Nanobody substitutions against a Flavobacterium ASCH domain-containing protein

Target, an ASCH domain-containing protein from Flavobacterium: MLLTFSKQKFEDLIKKNIKQHTIRADKTNRWKAGNSIQFWNGNPRNTRGKMKPYQFGNAIVDRVLPIEIYPNENKIIVENFTYEKENLDYIAVNDGFDNWEEMKTFFTENFTGKLIIWKDCSWL

Starting nanobody, numbered sequentially along the chain: QVQLVESGGGLVQAGGSLRLSCVVSGSISDQYVMGWYRQAPGKQRELVAAILSIGSTYYVDSVKGRFTISKDNAKKTVYLQMNSLKPEDTADYFCNLQYGPSGKYSVWGQGTQVTVSS

Folding the sequences together gives this model.
């Protein structure tokens, strides 16, 4: 299964083990623990740009957890645990943002989806 | 009903290593945040490192590359491995656990002293 990232900073942060998860809508519940992951810089299906998409690594899905993001209430809920205050920065940094304030610029409205956590990374 | 007991503090020379342990007693939720904090005399308590039940870790800049937080679920223990210790790491070290529905429960240990001599 493919995880695509549009920004170079996310590849760098994943390789440094600073970005340790990603958040996706996963409306069809296709992500499961044990699934293979391919990490891609750029979308391999999008050929109209001059950027060449490339795979930079592989991993295995460790866990898939339900997540709800409430940016205007300054809270994130993962499996009935509410992250608030400084704990929001922990989630944000591990998702590849500088802090919760930056994460809110990406999640501007209430969002429901999946927190995808990987293990056993290897780099190409 | 949840209690935290820290151990592993002591006196060590600069450049040395210590491993702190935080043993959790009692029943906790599947989701939690465990953190190591420190407080030097005359200073505010500050975060050192955190580990989330999801496995993610967070470190303050002053300890990145030197300290490692980890957990052993079978022993209900969270560790802080401290390497390349400096005199400025001298402090009381406390573990904190946030747990329960909505993360509403918070408990602190009593602390363990770390002293780093030059």
């Amino acid at each position: 299964m493919l995880l695509t990232f549009s920004k170079q900073k996310f590849e760098d942060l994943i390789k440094k083990n600073i970005k340790q998860h990603t958040i996706r809508a996963d409306k069809t519940n296709r992500w499961k623990a044990g699934n293979s992951i391919q990490f891609w810089n750029g979308n391999p299906r999008n050929t109209r740009g001059k950027m060449k998409p490339y795979q930079f690594g592989n991993a295995i899905v460790d866990r898939v957890l339900p997540i709800e993001i409430y940016p205007n209430e300054n809270k994130i809920i993962v499996e009935n645990f509410t992250y608030e205050k400084e704990n929001l920065d922990y989630i944000a940094v591990n998702d590849g943002f500088d802090n919760w304030e930056e994460m809110k610029t990406f999640f501007t409205e209430n969002f429901t989806g999946k927190l995808i956590i990987w293990k056993d990374c290897s780099w190409l | 009903q949840v209690q935290l007991v820290e151990s592993g503090g002591g006196l060590v020379q600069a450049g040395g290593s210590l491993r702190l342990s935080c043993v959790v007693s009692g029943s906790i939720s599947d989701q939690y945040v465990m953190g190591w904090y420190r407080q030097a005399p005359g200073k505010q308590r500050e975060l050192v490192a955190a580990i989330l039940s999801i496995g993610s870790t967070y470190y303050v800049d002053s300890v990145k590359g030197r300290f490692t937080i980890s957990k052993d679920n079978a022993k209900k223990t969270v560790y802080l491995q401290m390497n390349s210790l400096k005199p400025e790491d001298t402090a009381d070290y406390f573990c904190n656990l946030q747990y329960g529905p909505s993360g509403k429960y918070s408990v602190w240990g009593q602390g363990t002293q770390v002293t780093v001599s030059s």

All structures and outcomes here come from computation, and no affinity was measured.

Trial 1. With Ile54Ala, Gly55Asp and Tyr99Phe, the nanobody was predicted to bind more weakly than the starting design, which remained the parent. Ile54, in CDR2, had rested against the target's Leu65 and Ile117 and made a backbone hydrogen bond to its Arg63. Gly55 and Tyr99 had only grazed the target. The variant could not be placed reliably, so its contacts are unknown. Alanine's smaller hydrophobic surface is a plausible cause, though the substitutions were not separated.

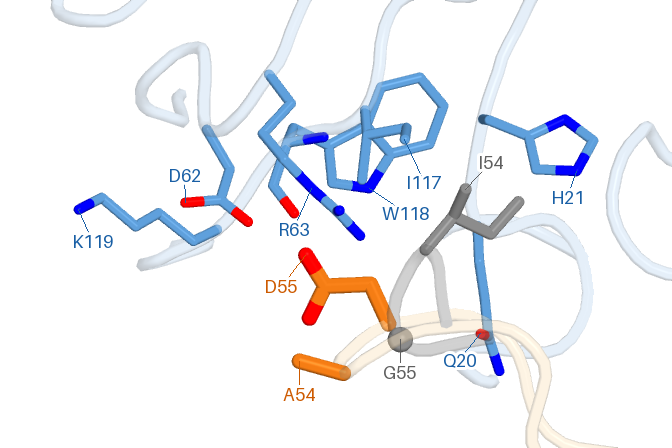
Ile54Ala and Gly55Asp are laid onto the parent's pose near the target's Gln20, Arg63 and Ile117, with old side chains gray, new ones orange and target residues blue. Dashes in these pictures mark polar contacts in a single prediction; the description keeps to bonds found in a majority of the models.

Trial 2. Gln31Arg, Tyr99Leu and Gly103Ile brought a large predicted loss. In CDR1, Gln31 had hydrogen-bonded to the target's Glu79 and leaned on its Phe81, while Tyr99 and Gly103 in CDR3 had brushed Phe81. No dependable pose emerged. Arginine near a glutamate looks attractive on paper, but its extra length, or the bulk of isoleucine replacing a flexible glycine, may have fitted poorly.

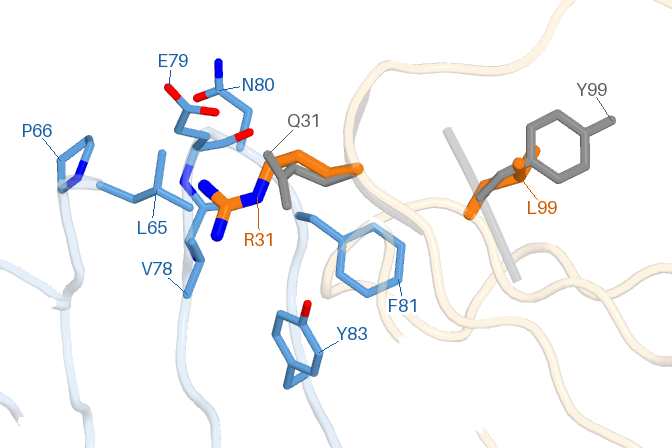
Gln31Arg and Tyr99Leu are laid onto the parent's pose beside the target's Glu79, Asn80 and Phe81.

Trial 3. Ser56Leu with Ser102Glu was favored by the calculation and became the parent. In CDR2, Ser56 had touched the target's Asn94, and leucine also reached its Gln20, His21 and Ile117. Glu102, in CDR3, kept serine's backbone hydrogen bond to the target's Asn80. Elsewhere, the binder's Gln31 gained a hydrogen bond to the target's Glu79 backbone, as did the binder's Tyr37 to the target's Glu86. Leucine's broader coverage is a reasonable explanation, but it was not tested alone.

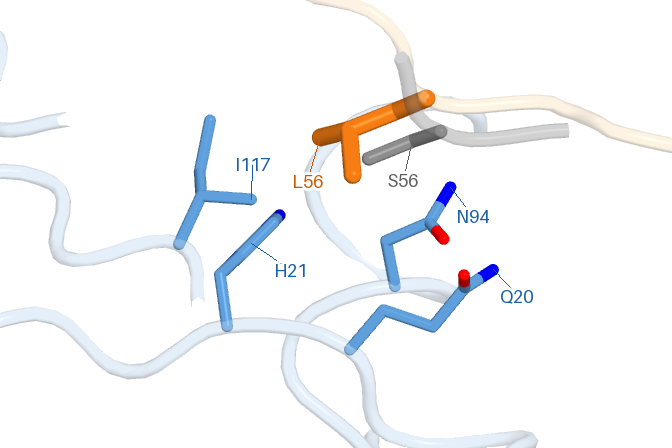
Ser56Leu is shown among the target's Gln20, His21, Asn94 and Ile117.

Trial 4. After Leu52Glu and Ile54Val, both in CDR2, the modelled interaction got much weaker. Leu52 had lain against the target's Tyr83 and Tyr90, and Ile54 against its Arg63, Leu65 and Ile117. The variant's position was too uncertain to read contacts from. Burying a carboxylate between aromatic rings would carry a cost for shedding water, and valine would shorten the reach of position 54. Either could have contributed.

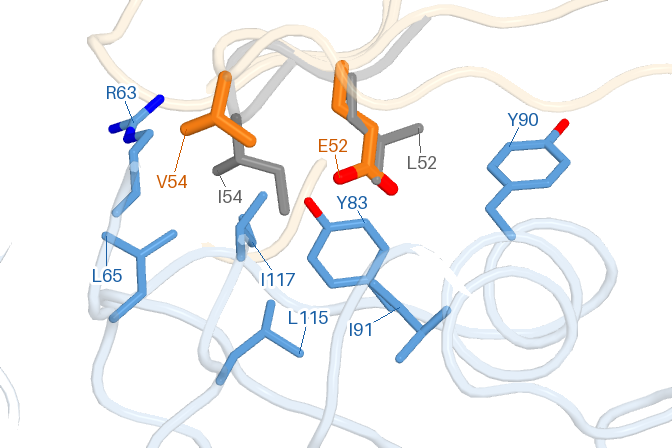
Ile54Val and Leu52Glu are laid onto the parent's pose near the target's Leu65, Tyr83, Tyr90 and Ile117.

Trial 5. Ala50Tyr, on its own, was strongly disfavored by the calculation. The methyl group of Ala50 in CDR2 had sat against Tyr90, on a helix of the target, and the tyrosine variant found no reliable placement. The likeliest reading is steric: a space that suited a methyl group probably could not hold a whole aromatic ring.

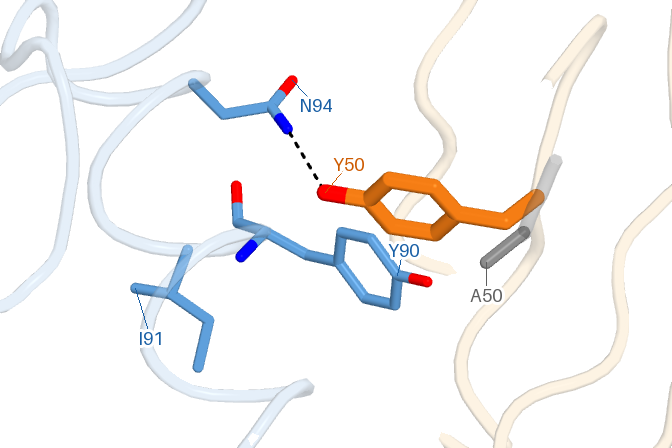
Ala50Tyr is shown with the target's Tyr90, Ile91 and Asn94.

Trial 6. The single substitution Val33Tyr was predicted to bind far more weakly. Val33, in CDR1, had nestled against the target's Phe81, Tyr83 and Tyr90. With tyrosine there, the complex could not be modelled with confidence. Aromatic neighbors do not always leave room for another ring, and this site apparently suited a compact hydrophobic side chain.

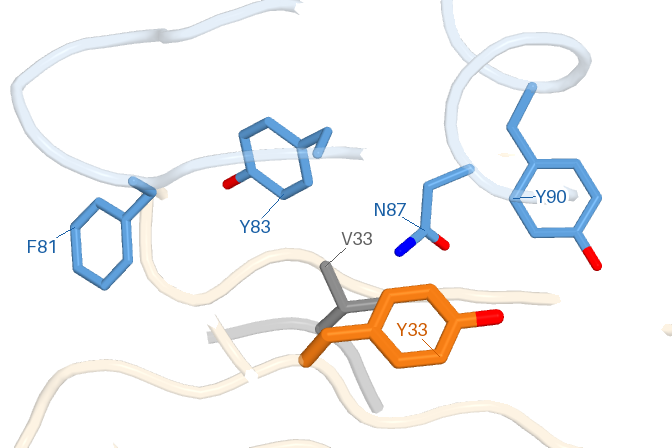
Val33Tyr is shown with the target's Phe81, Tyr83, Asn87 and Tyr90.

Trial 7. Combining Tyr32Pro, Ser53Asp and Gln98Asp produced a large predicted loss. Tyr32 and Ser53 had only skimmed the target's Phe81 and Arg63, respectively, whereas Gln98 in CDR3 had hydrogen-bonded to its Asn87. No trustworthy pose was obtained. The shorter aspartate may have missed that bond while bringing negative charge toward the target's Glu86, and proline could have distorted CDR1.

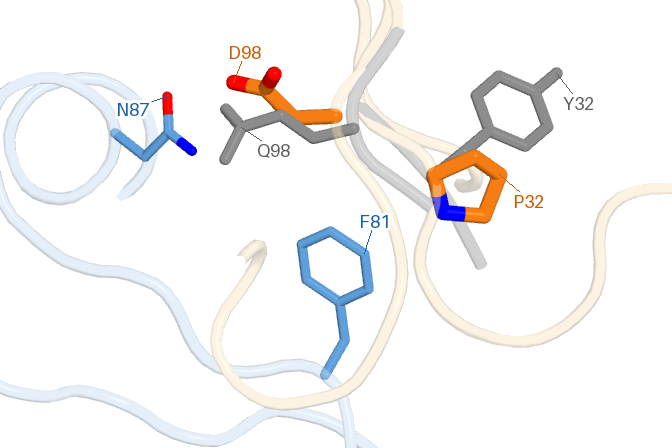
Gln98Asp and Tyr32Pro are laid onto the parent's pose near the target's Phe81 and Asn87.

Trial 8. Leu52Phe with Ile54Ser was heavily disfavored by the calculation, and the variant's placement was unresolved. Phenylalanine kept position 52 hydrophobic but may have been too bulky beside the target's Tyr83 and Tyr90. Serine offered little to replace isoleucine's contact with the target's Leu65 and Ile117. Alanine, valine and serine at position 54 had now each accompanied a predicted loss, always alongside other changes.

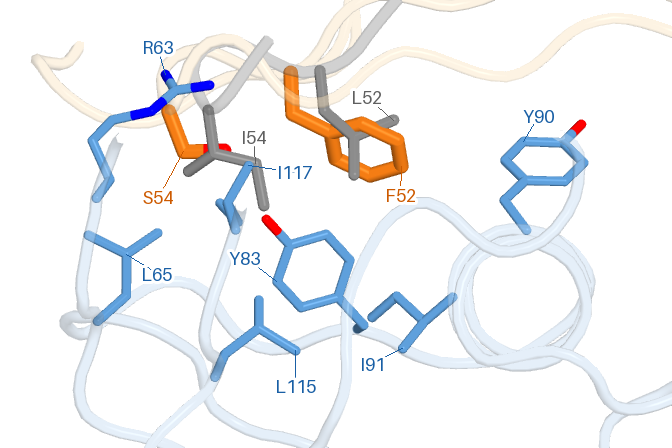
Ile54Ser and Leu52Phe are shown near the target's Leu65, Tyr83, Tyr90 and Ile117.

Trial 9. Ala50Gly left predicted binding essentially unchanged, and the parent was kept. Without the methyl group, position 50 hardly met the target's Tyr90, and the binder's Leu56 slipped off the target's His21. Meanwhile, framework Leu47 reached the target's Glu86, and the binder's Glu102 added a backbone hydrogen bond with its Thr82. These shifts may have offset one another.

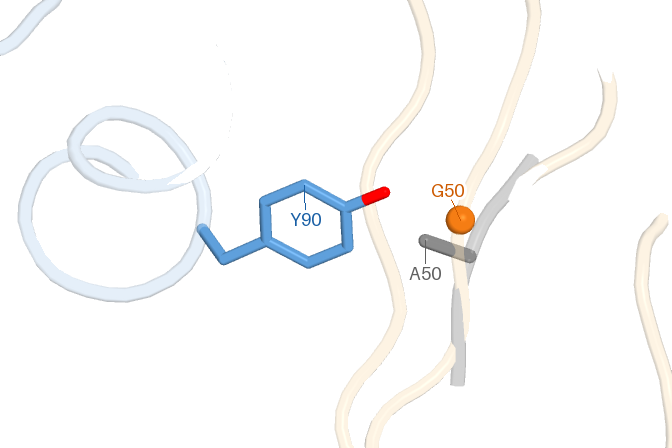
Ala50Gly is shown beside the target's Tyr90.

Trial 10. Glu102Asp made no appreciable difference to the modelled interaction and was not carried forward. The backbone hydrogen bond with the target's Asn80 gave way to a hydrogen bond with its Thr82. Exchanging one polar contact for another at the same charge suggests that this CDR3 position had some freedom in how it met the target.

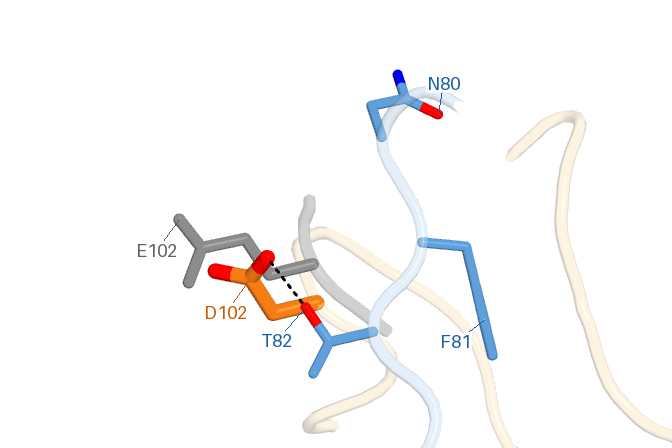
Glu102Asp is shown near the target's Asn80, Phe81 and Thr82.

Trial 11. Ala50Val, Glu102Ser and Ser106Arg gave a predicted gain, and all were carried forward. In CDR3, Ser106 had had no steady partner, but arginine formed a salt bridge with the target's Glu86. Val50 stayed against the target's Tyr90, while the restored Ser102 gave up the bond to its Asn80 and just brushed Thr82. The binder also lost Val33's contact with Tyr90 and the hydrogen bonds that Gln31 and Tyr37 had gained in trial 3. The charge pair may have outweighed these losses, although valine or serine could share the credit.

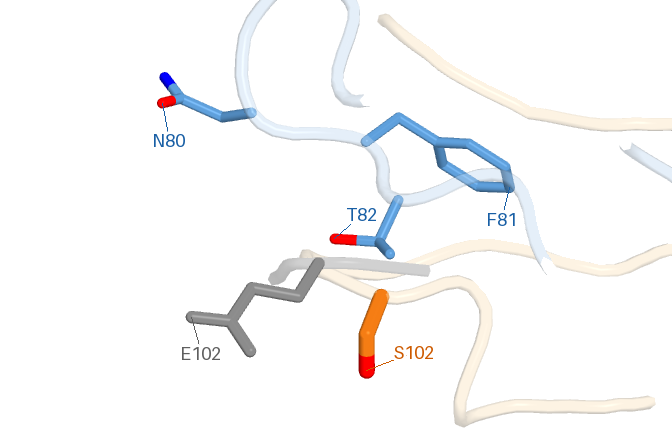
Glu102Ser is shown near the target's Asn80, Phe81 and Thr82.

Trial 12. With Tyr32Ile alone, the nanobody was predicted to bind more tightly, and this variant became the parent. Tyrosine had only grazed the target's Phe81, whereas isoleucine settled against its Tyr83. The binder's Val33, Leu52 and Ser53 gained contacts with the target's Asn87, Ile91 and Phe81, respectively, while Gln31 let go of Glu79 and Phe81. The smaller, branched side chain seems to have let CDR1 and CDR2 reseat around Tyr83.

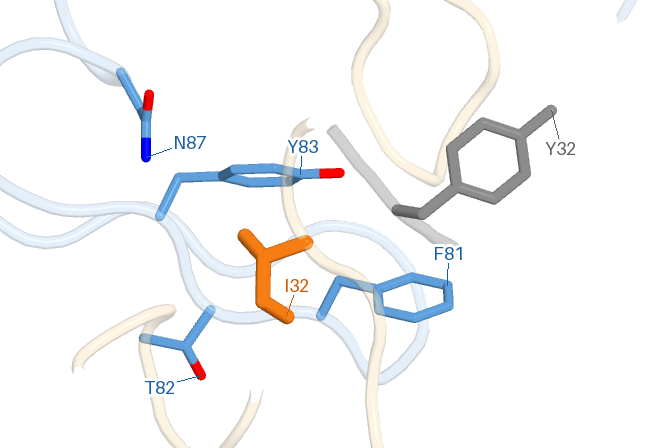
Tyr32Ile is shown with the target's Phe81, Thr82, Tyr83 and Asn87.

Trial 13. The modelled interaction became much weaker with Leu52Ile and Tyr58Leu. Ile52 still met the target's Tyr83 and Tyr90 but no longer its Ile91, and Leu58 kept tyrosine's partners, the target's Tyr90 and Val93. Despite small gains elsewhere, the binder's Leu47 left Tyr90, and Ile54 lost both its packing and its backbone hydrogen bond with Tyr83. Shape evidently mattered beyond hydrophobicity, whether through the branching at 52 or the ring at 58.

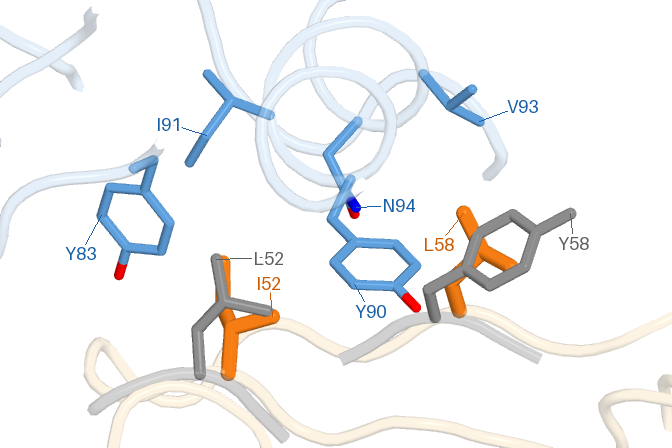
Leu52Ile and Tyr58Leu are shown against the target's Tyr83, Tyr90, Ile91 and Val93.

Trial 14. Ser53Tyr and Ser102Asp led to a large predicted loss. Ser53, in CDR2, had lain against the target's Phe81 and hydrogen-bonded to its Tyr83, but tyrosine only skimmed Val78 and Tyr83. Asp102 hydrogen-bonded to the target's Thr82 and lost serine's contact with its Glu84. The binder's Gln31 and Val33 regained Phe81, while Ile32, Val33 and Leu52 lost the contacts won in trial 12. The ring may have displaced the loops, and aspartate may have been repelled by Glu84.

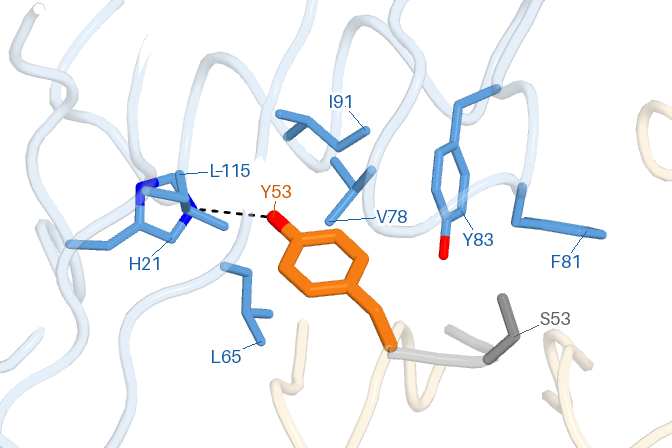
Ser53Tyr is shown near the target's Val78, Phe81 and Tyr83.

Trial 15. The calculation strongly disfavored Val50Ala, Thr57Trp and Tyr58Val together. Ala50 still touched the target's Tyr90, but Val58 lost that ring and met its Val93 and Asn94. The backbone hydrogen bond from position 57 moved from the target's Asn94 to its Gln20. The binder's Val33 and Tyr37 picked up Tyr90, yet Leu52 lost the target's Ile91 and Ser53 its bond to Tyr83. This suggests that CDR2 shifted, with the missing ring at 58 as one possible cause.

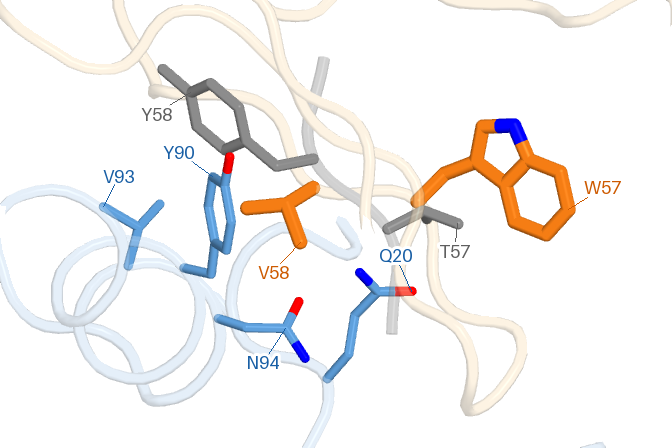
Tyr58Val and Thr57Trp are shown near the target's Gln20, Tyr90, Val93 and Asn94.

Trial 16. A variant with Ile32Tyr, Ser53Asp and Gly55Arg was predicted to bind much more weakly. Tyr32 abandoned the target's Tyr83 and again only grazed its Phe81. Asp53 stayed against Phe81, with a backbone hydrogen bond to Tyr83, while the binder's Ile54 no longer rested on Tyr83. Arg55 placed positive charge close to the target's Arg63, which glycine had merely brushed. Repulsion there probably added to the cost of undoing the favored substitution at 32.

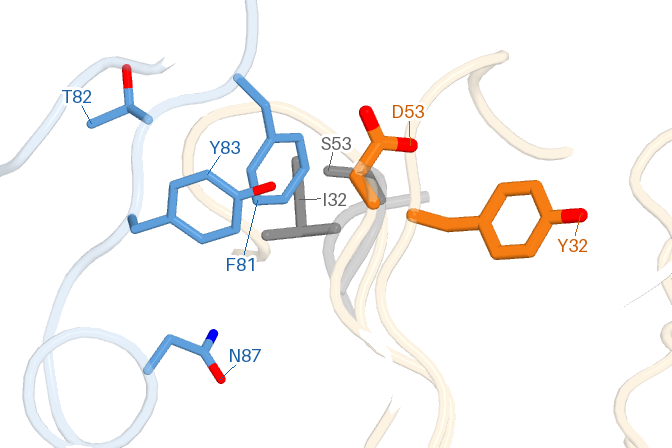
Ser53Asp and Ile32Tyr are shown with the target's Phe81, Thr82, Tyr83 and Asn87.

The best design overall came from trial 12 and differed from the start by Tyr32Ile, Ala50Val, Ser56Leu and Ser106Arg. It was predicted to bind far more tightly than the starting nanobody, with a confidently modelled interface.

Final nanobody: QVQLVESGGGLVQAGGSLRLSCVVSGSISDQIVMGWYRQAPGKQRELVAVILSIGLTYYVDSVKGRFTISKDNAKKTVYLQMNSLKPEDTADYFCNLQYGPSGKYRVWGQGTQVTVSS

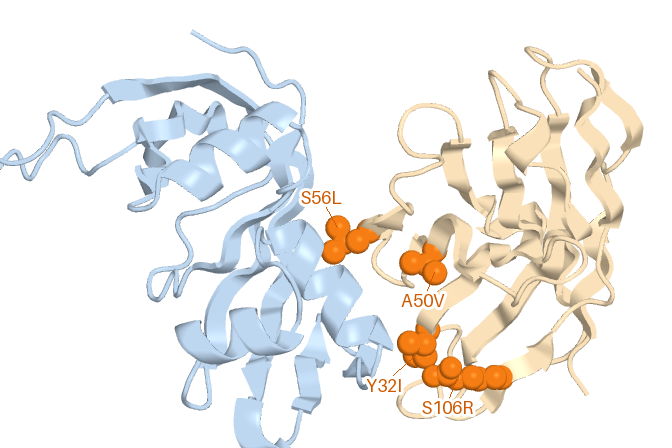
The whole final complex is shown with the target pale blue, the binder pale orange and the side chains that differ from the start as orange spheres.

Against this target, the predictions favor closely fitted hydrophobic side chains around its Tyr83 and Tyr90. On the binder, that means isoleucine at 32, compact valine at 33, a small residue such as valine at 50, leucine at 47 and 52, and tyrosine at 58. Ile54 and Leu56 extend this surface to the target's Leu65, Val78, His21 and Ile117. The favored polar contacts join the binder's Ser53 to the target's Tyr83, Gln98 to its Glu86 and Asn87, and Arg106 to its Glu86.

The predictions disfavor tyrosine at binder positions 32, 33 and 50, each tested alone. Less certainly, because these changes came in combination, they argue against replacing Leu52 or Ser53, shrinking Ile54, removing the ring at 58, putting positive charge beside the target's Arg63, or adding negative charge near its Glu84 and Glu86.